User: The target is archaeal 30S ribosomal protein S9.

Target sequence: MKIIQTSGKRKRAIARATVKPGTGVIRINGVPVPKLTPQLAKMKIEELLIIVHDEKLKTVNIDVKVSGGGSLGQIDAARIALSRAITQFLKKKTVVKNIKAYDRSMLSGDSRQVERKKWGGRKARARFQKSYR

Starting nanobody, numbered sequentially along its chain: QVQLQESGGGLVQPGGSLRLSCAASGDTFRIRLYGWYRQSPGKQRELVATILRNGGAFHVYSVKGRFTISRENAKNAWYLQMNSLKPEDTGVYYCHAKDKDGNLSWGQGTQVTVSS

Computed backbone of the complex, before any changes:
């Protein structure tokens, strides 16, 4: 299975999410989501997970490592990394739509490809020229 | 900045139904997520259901098929229809809202008791 890795950043906090084959367990710095403290942190993560839930998520584990910043920044960074990892794993337009309706900033870390790099960015421009033949 | 008020709780027998209501006031146009949590005696508050501004509705597995969250935009209100109630559904139910900046609002709670 291909390993998916994503990152999230909020203020000074940086999170990295890794998707691996598993049984549906999601951990933040080794702590399973049902065991997270404080309750506010648990609630913020659970809100995201219910919105993105899909049966395919039962086939993977997601491990998030977060460091830096304050506790609220760390949770938000983790949410961003999770949103991007789950979106890449599921590849469903409805998941993306629901995350944006929930909180647009959850996917903002990948938005640079939209307007600036015009369908073809630097690396894609090289390939575009080749395929343009 | 958003104030929430629950209603509709009560005592019912197993298999019964209740409809919870949440009315919101204040800066309600900033709300992006509407939800219900519950807290059973001796346990932590847990998510039950949530609905997004775009109409997407989501329920935890333990209530799926029995509970339905819905939203009435014109009244700044959302609801939890609870059917086929079980004793394990007993607890204080809180309505919950989250605005676009991540600020949370909570109601004061309404008691639901399912008892034979």

All structures and binding effects discussed here are computed, not measured. What does Leu52Asp/Lys98Arg do to the nanobody?

Expert: It is predicted to weaken binding greatly. Originally, Leu52 in CDR2 rests against target Ile51, Asn98 and Tyr102, while Lys98 in CDR3 forms a salt bridge with target Glu47. The variant has no reliable pose. Burying a charged aspartate could be costly, but this pair cannot separate the mutations.

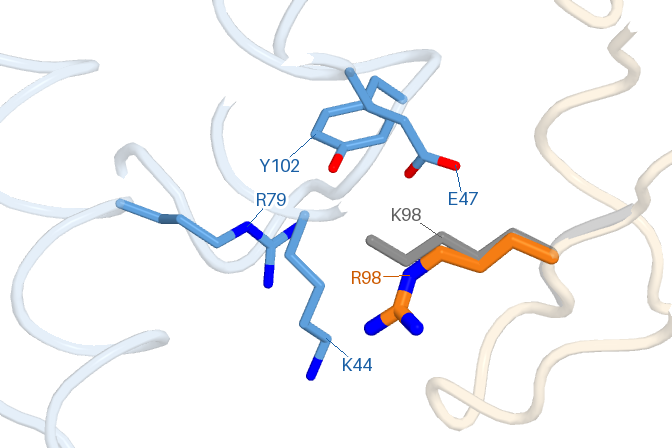
Lys98Arg overlaid on the earlier pose, with the old side chain gray, the new orange, and target Lys44, Glu47, Arg79 and Tyr102 blue. Each close-up shows one of several predicted models, with close polar atoms joined by dashes; some don't hold up in repeat predictions, and the text doesn't count them.

User: What about Asn54Arg?

Expert: That is a predicted loss. Asn54 in CDR2 hydrogen-bonds to target Asn98 and touches Ala101. Arginine finds no lasting partner, perhaps because it is too long for this spot.

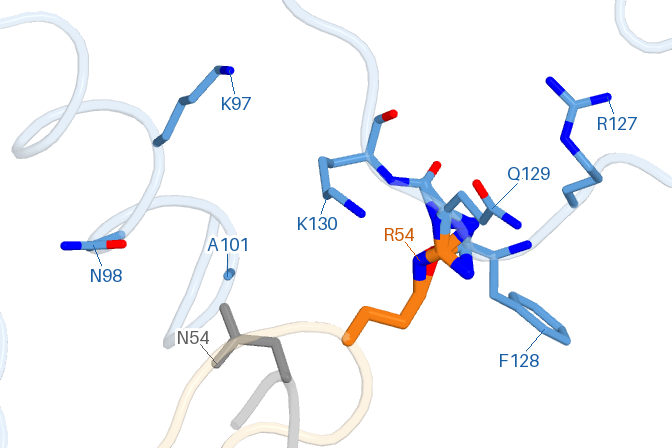
Asn54Arg with target residues including Lys97, Asn98 and Ala101.

User: And Leu104Asn?

Expert: It is computed to be strongly unfavorable. Leu104 in CDR3 only grazes target Leu40 and Met43, yet with asparagine the nanobody cannot be placed confidently. Those nonpolar neighbors may prefer leucine, though such light contact hardly explains the size of the effect.

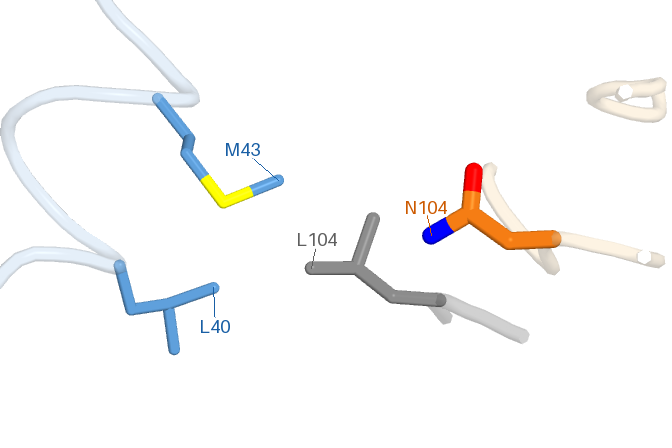
Leu104Asn beside target Leu40 and Met43.

User: How does Leu52Gly fare?

Expert: It brings a large predicted loss, with no dependable pose. Glycine removes the side chain lying against target Ile51, Asn98 and Tyr102, which suggests that this mostly hydrophobic patch needs filling.

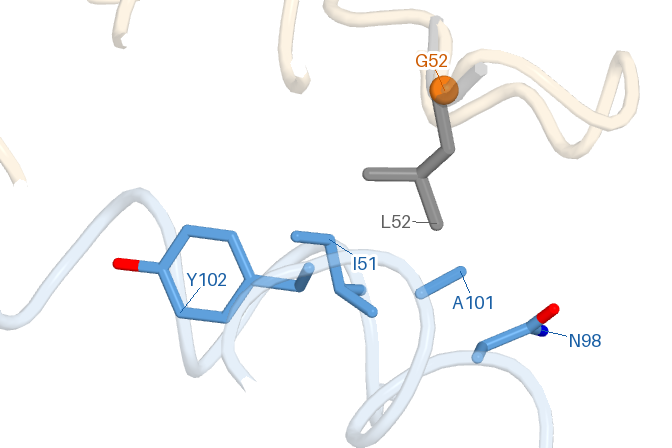
Leu52Gly overlaid on the earlier pose, with target Ile51, Asn98, Ala101 and Tyr102.

User: What happens with Arg32Ile/Phe58Tyr?

Expert: Binding is predicted to weaken sharply, so the starting design remains the current lead. Arg32 in CDR1 brushes target Ala101 and Tyr102, and Phe58 in CDR2 covers target Ile50, Ile51 and Asn98. The variant's pose is uncertain, and either the lost charge or the added hydroxyl could matter.

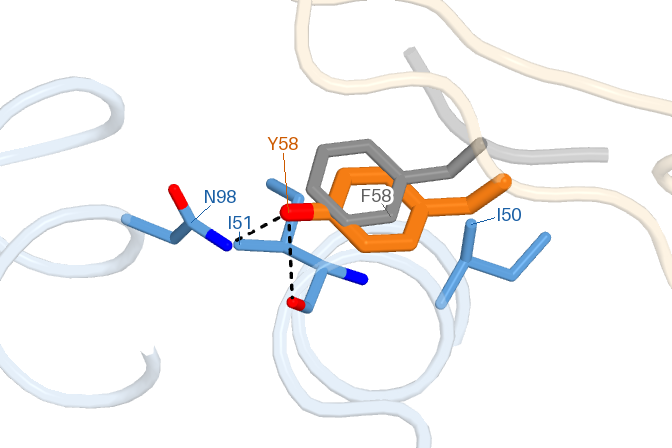
Phe58Tyr near target Ile50, Ile51 and Asn98.

User: And Arg32Asn/Lys98Arg?

Expert: This is a large predicted gain, and the variant becomes the current lead. Asn32 hydrogen-bonds to the backbone of target Tyr102. Arg98 keeps the salt bridge to target Glu47, but gives up lysine's contacts with Tyr102 to lie along Glu47 and the like-charged Lys44. Binder Leu104 settles onto target Met43, while binder Tyr37 and His96 lose their hydrogen bonds to Glu47. Closer packing may outweigh those losses, but neither mutation can be credited from this pair alone.

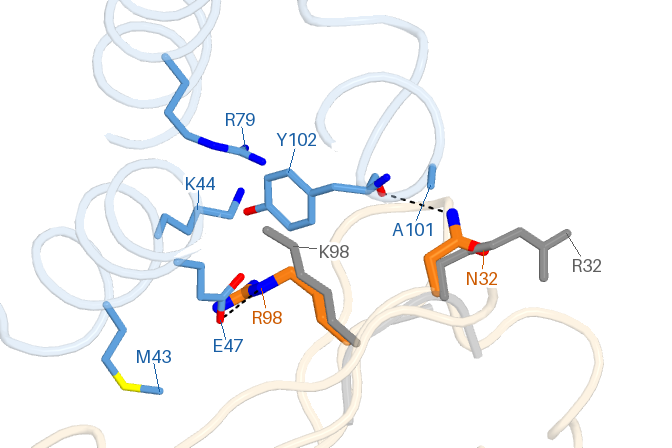
Arg32Asn/Lys98Arg with target Met43, Lys44, Glu47, Arg79, Ala101 and Tyr102.

User: What does Leu33Tyr/Phe58Asp do from there?

Expert: It is computed to be highly unfavorable. In CDR1, Tyr33 keeps leucine's contacts with target Glu47 and Tyr102 and adds Ile51, while Asp58 lets go of Ile51 and retains Ile50. Binder Arg98 packs less against target Glu47, and Leu104 leaves Met43. Crowding by tyrosine and a charge beside isoleucine are both plausible causes.

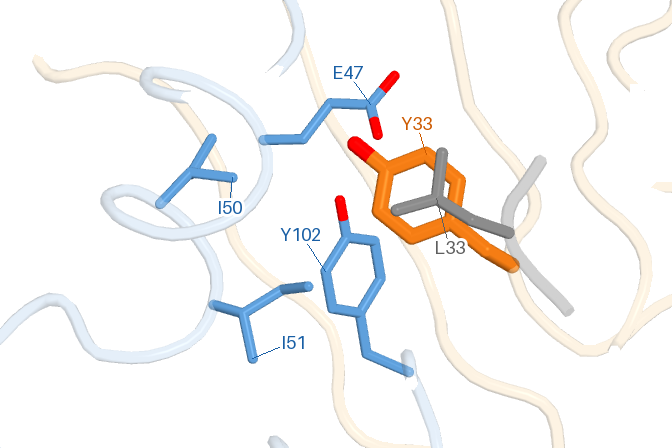
Leu33Tyr among target Glu47, Ile50, Ile51 and Tyr102.

User: How about Lys100Arg?

Expert: Predicted binding is essentially unchanged, and the mutation is not kept. Neither side chain at this CDR3 position makes persistent contact with the target.

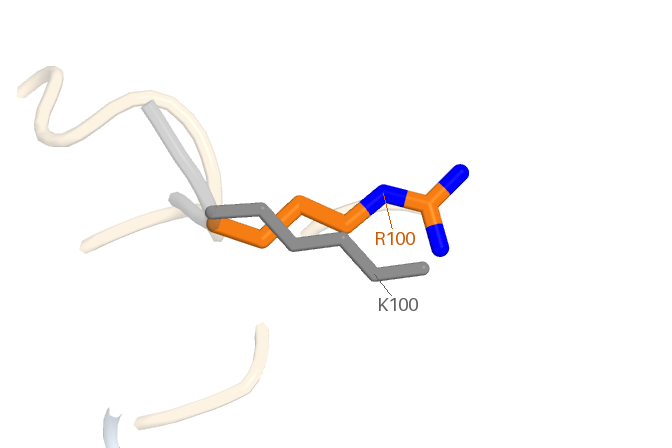
Lys100Arg, with no target residue close enough to draw.

User: And Phe58Leu?

Expert: The predicted loss is large. Leucine touches target Ile50 and Ile51 just as phenylalanine does in the current lead, so the contacts do not explain it.

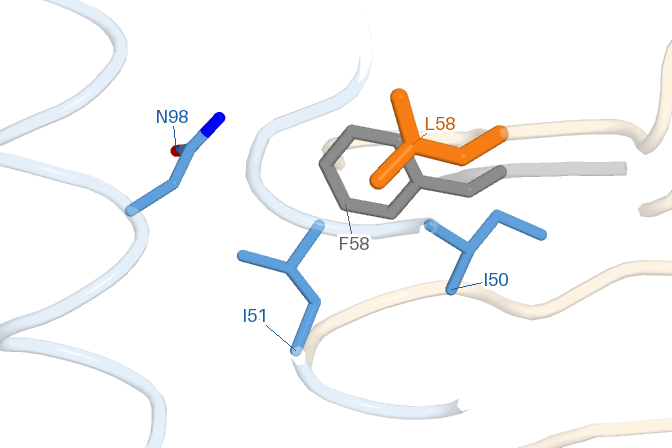
Phe58Leu beside target Ile50, Ile51 and Asn98.

User: What comes of Phe58Met/His96Glu?

Expert: The pair is predicted to weaken binding greatly. The nanobody shifts, and Met58 meets target His53 instead of Ile50 and Ile51. In CDR3, Glu96 loses histidine's faint contact with target Glu47, and Arg98 loses its salt bridge. Repulsion between the glutamates may contribute, but it is not isolated here.

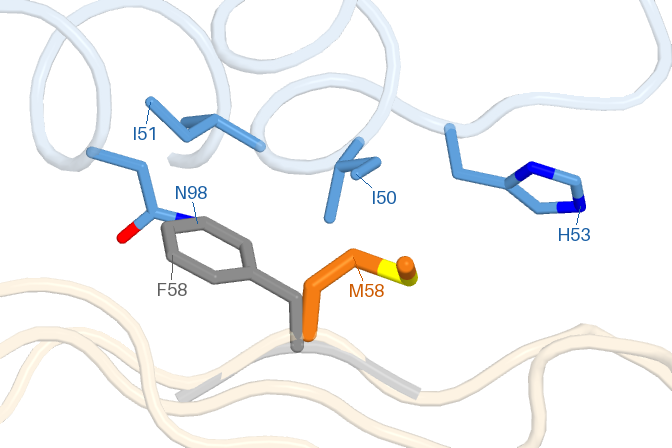
Phe58Met with target Ile50, Ile51, His53 and Asn98, the old binder overlaid on the new pose.

User: And Asn32Tyr/Leu104Phe?

Expert: A large predicted loss follows, with no trustworthy pose. The mutations replace the asparagine bonded to target Tyr102's backbone and the leucine on target Met43. Either ring may be too bulky.

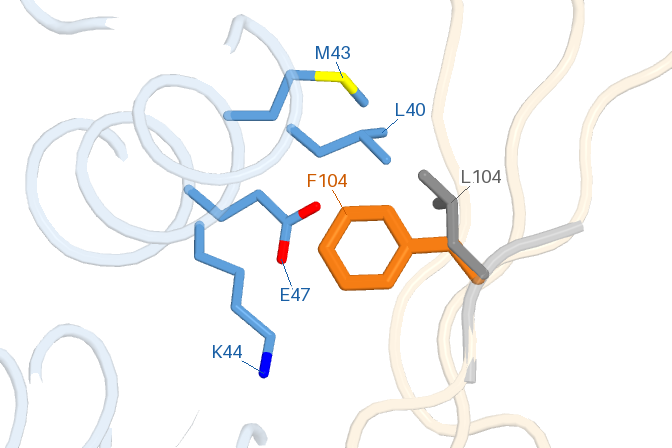
Leu104Phe overlaid on the earlier pose, with target Leu40, Met43, Lys44 and Glu47.

User: What does Leu52Tyr do?

Expert: It is computed to be very unfavorable. Leucine's fit against target Ile51, Asn98 and Tyr102 gives way to an uncertain pose. Together with the glycine result, this suggests a site that needs a medium-sized hydrophobic side chain.

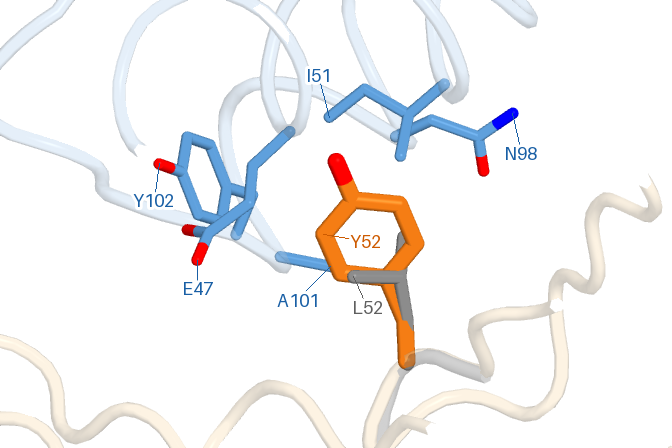
Leu52Tyr overlaid on the earlier pose, with target Glu47, Ile51, Asn98, Ala101 and Tyr102.

User: How does Leu33Lys fare?

Expert: Predicted binding weakens sharply. Lysine keeps leucine's contacts with target Glu47 and Tyr102 and adds a salt bridge to Glu47. However, binder Arg98 switches its own bridge from Glu47 to target Asp103, near the like-charged Arg79, and binder Leu104 leaves target Met43. The new ion pair seems to displace a better arrangement.

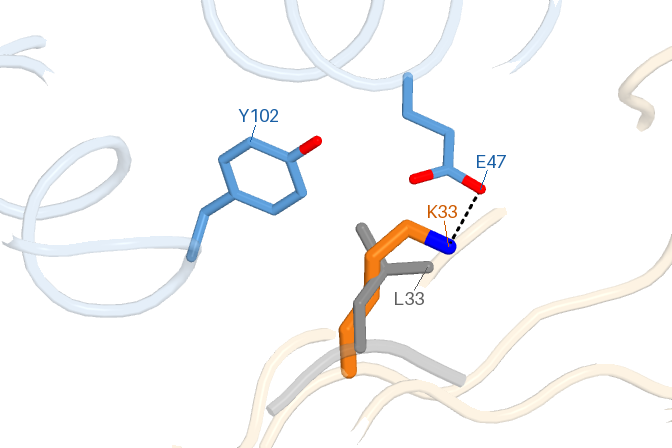
Leu33Lys beside target Glu47 and Tyr102.

User: What about Asn32Arg?

Expert: This reversion is predicted to strengthen binding and becomes the current lead. Arginine gives up the backbone hydrogen bond and only skims target Ala101 and Tyr102, while binder Leu52 gains contact with Ala101. That packing may help, though the contacts offer no clear explanation. Only Lys98Arg now differs from the start.

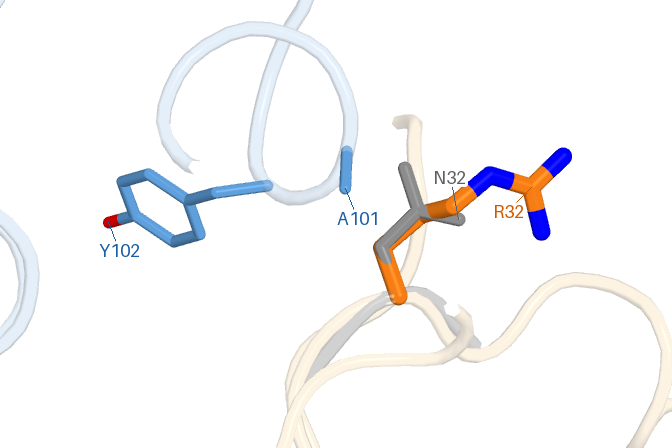
Asn32Arg near target Ala101 and Tyr102.

User: And Leu33Ile?

Expert: It gives a large predicted loss. Isoleucine keeps target Tyr102 but loses Glu47. Binder Leu52 also parts from target Ile51, and binder Asn54 loses its hydrogen bond to Asn98. Branching closer to the backbone may disturb the neighboring fit.

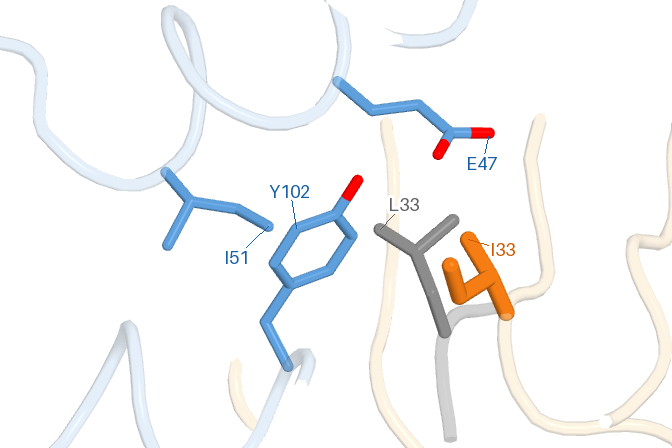
Leu33Ile with target Glu47, Ile51 and Tyr102.

User: What happens with Phe58Ser?

Expert: It is computed to be about neutral, and Phe58 stays. Serine loses the ring's contacts with target Ile51 and Asn98, but still touches Ile50 and hydrogen-bonds to its backbone. Binder Leu47 also reaches target Glu46. These additions may offset the missing ring.

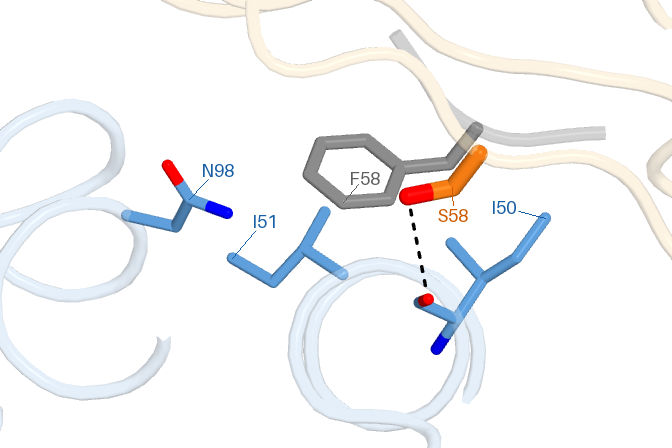
Phe58Ser beside target Ile50, Ile51 and Asn98.

User: How about Arg32Tyr?

Expert: Binding is predicted to weaken greatly. Tyrosine presses against target Tyr102, which arginine only brushes, but binder Asn54 and Leu104 lose their packing with target Ala101 and Met43, respectively. The closer local contact may come at the expense of the wider fit.

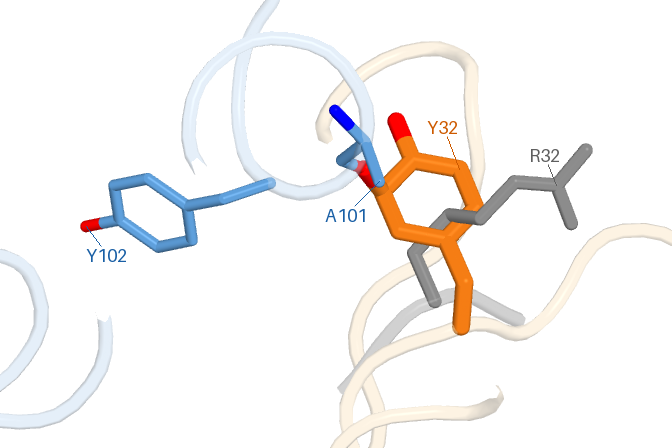
Arg32Tyr with target Ala101 and Tyr102, the old binder overlaid on the new pose.

User: And Arg98Lys/Leu104Pro?

Expert: That is a large predicted loss. Lysine keeps the salt bridge to target Glu47 but lacks arginine's packing against Lys44, and proline gives up leucine's contact with target Met43. Proline could also distort CDR3, though the two effects cannot be separated.

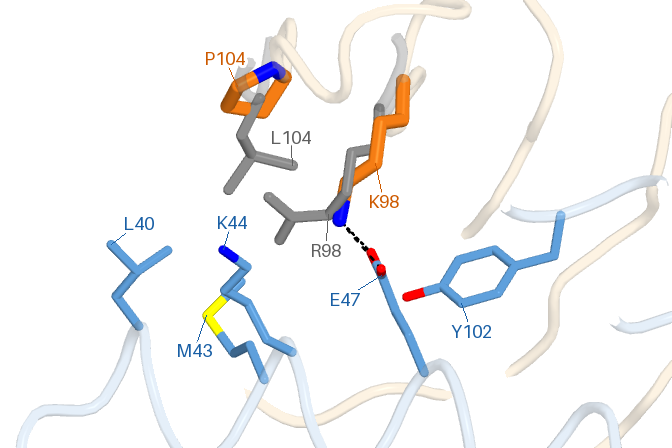
Arg98Lys/Leu104Pro with target Leu40, Met43, Lys44, Glu47 and Tyr102.

User: Which design is best overall?

Expert: The starting nanobody with Lys98Arg alone, which has a confidently modelled interface and a large predicted gain over the start.

Final sequence: QVQLQESGGGLVQPGGSLRLSCAASGDTFRIRLYGWYRQSPGKQRELVATILRNGGAFHVYSVKGRFTISRENAKNAWYLQMNSLKPEDTGVYYCHARDKDGNLSWGQGTQVTVSS

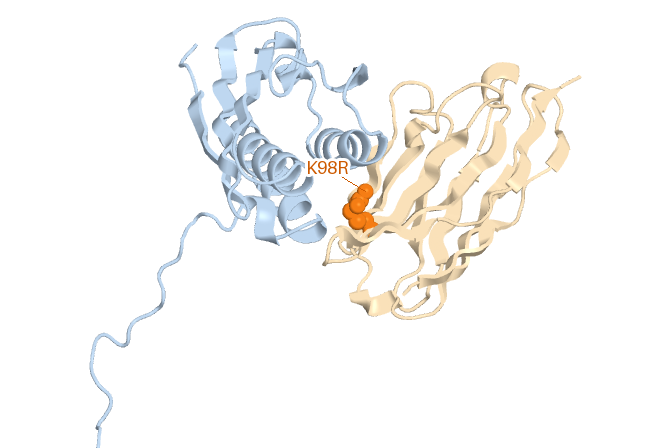
The final complex, with the target pale blue, the binder pale orange and the Lys98Arg side chain as orange spheres.

User: What does this target want from a binder?

Expert: The predictions favor close hydrophobic packing on its helices around a salt bridge to target Glu47, supplied better by arginine than lysine at binder position 98. They favor leucine at 33 and 52 against target Tyr102, and a short polar Asn54 bonded to target Asn98. Binder Leu104 joins framework Tyr37 and Trp106 around target Met43, while binder Leu47 and Phe58 cover target Ile50. Position 58 also accepts serine, though leucine fares poorly, and position 32 prefers arginine despite little contact.

They argue against shrinking or enlarging Leu52, putting isoleucine or lysine at 33, or placing arginine at 54, asparagine at 104 or tyrosine at 32. An added hydrogen bond or salt bridge does not by itself bring a predicted gain, especially when it displaces existing packing.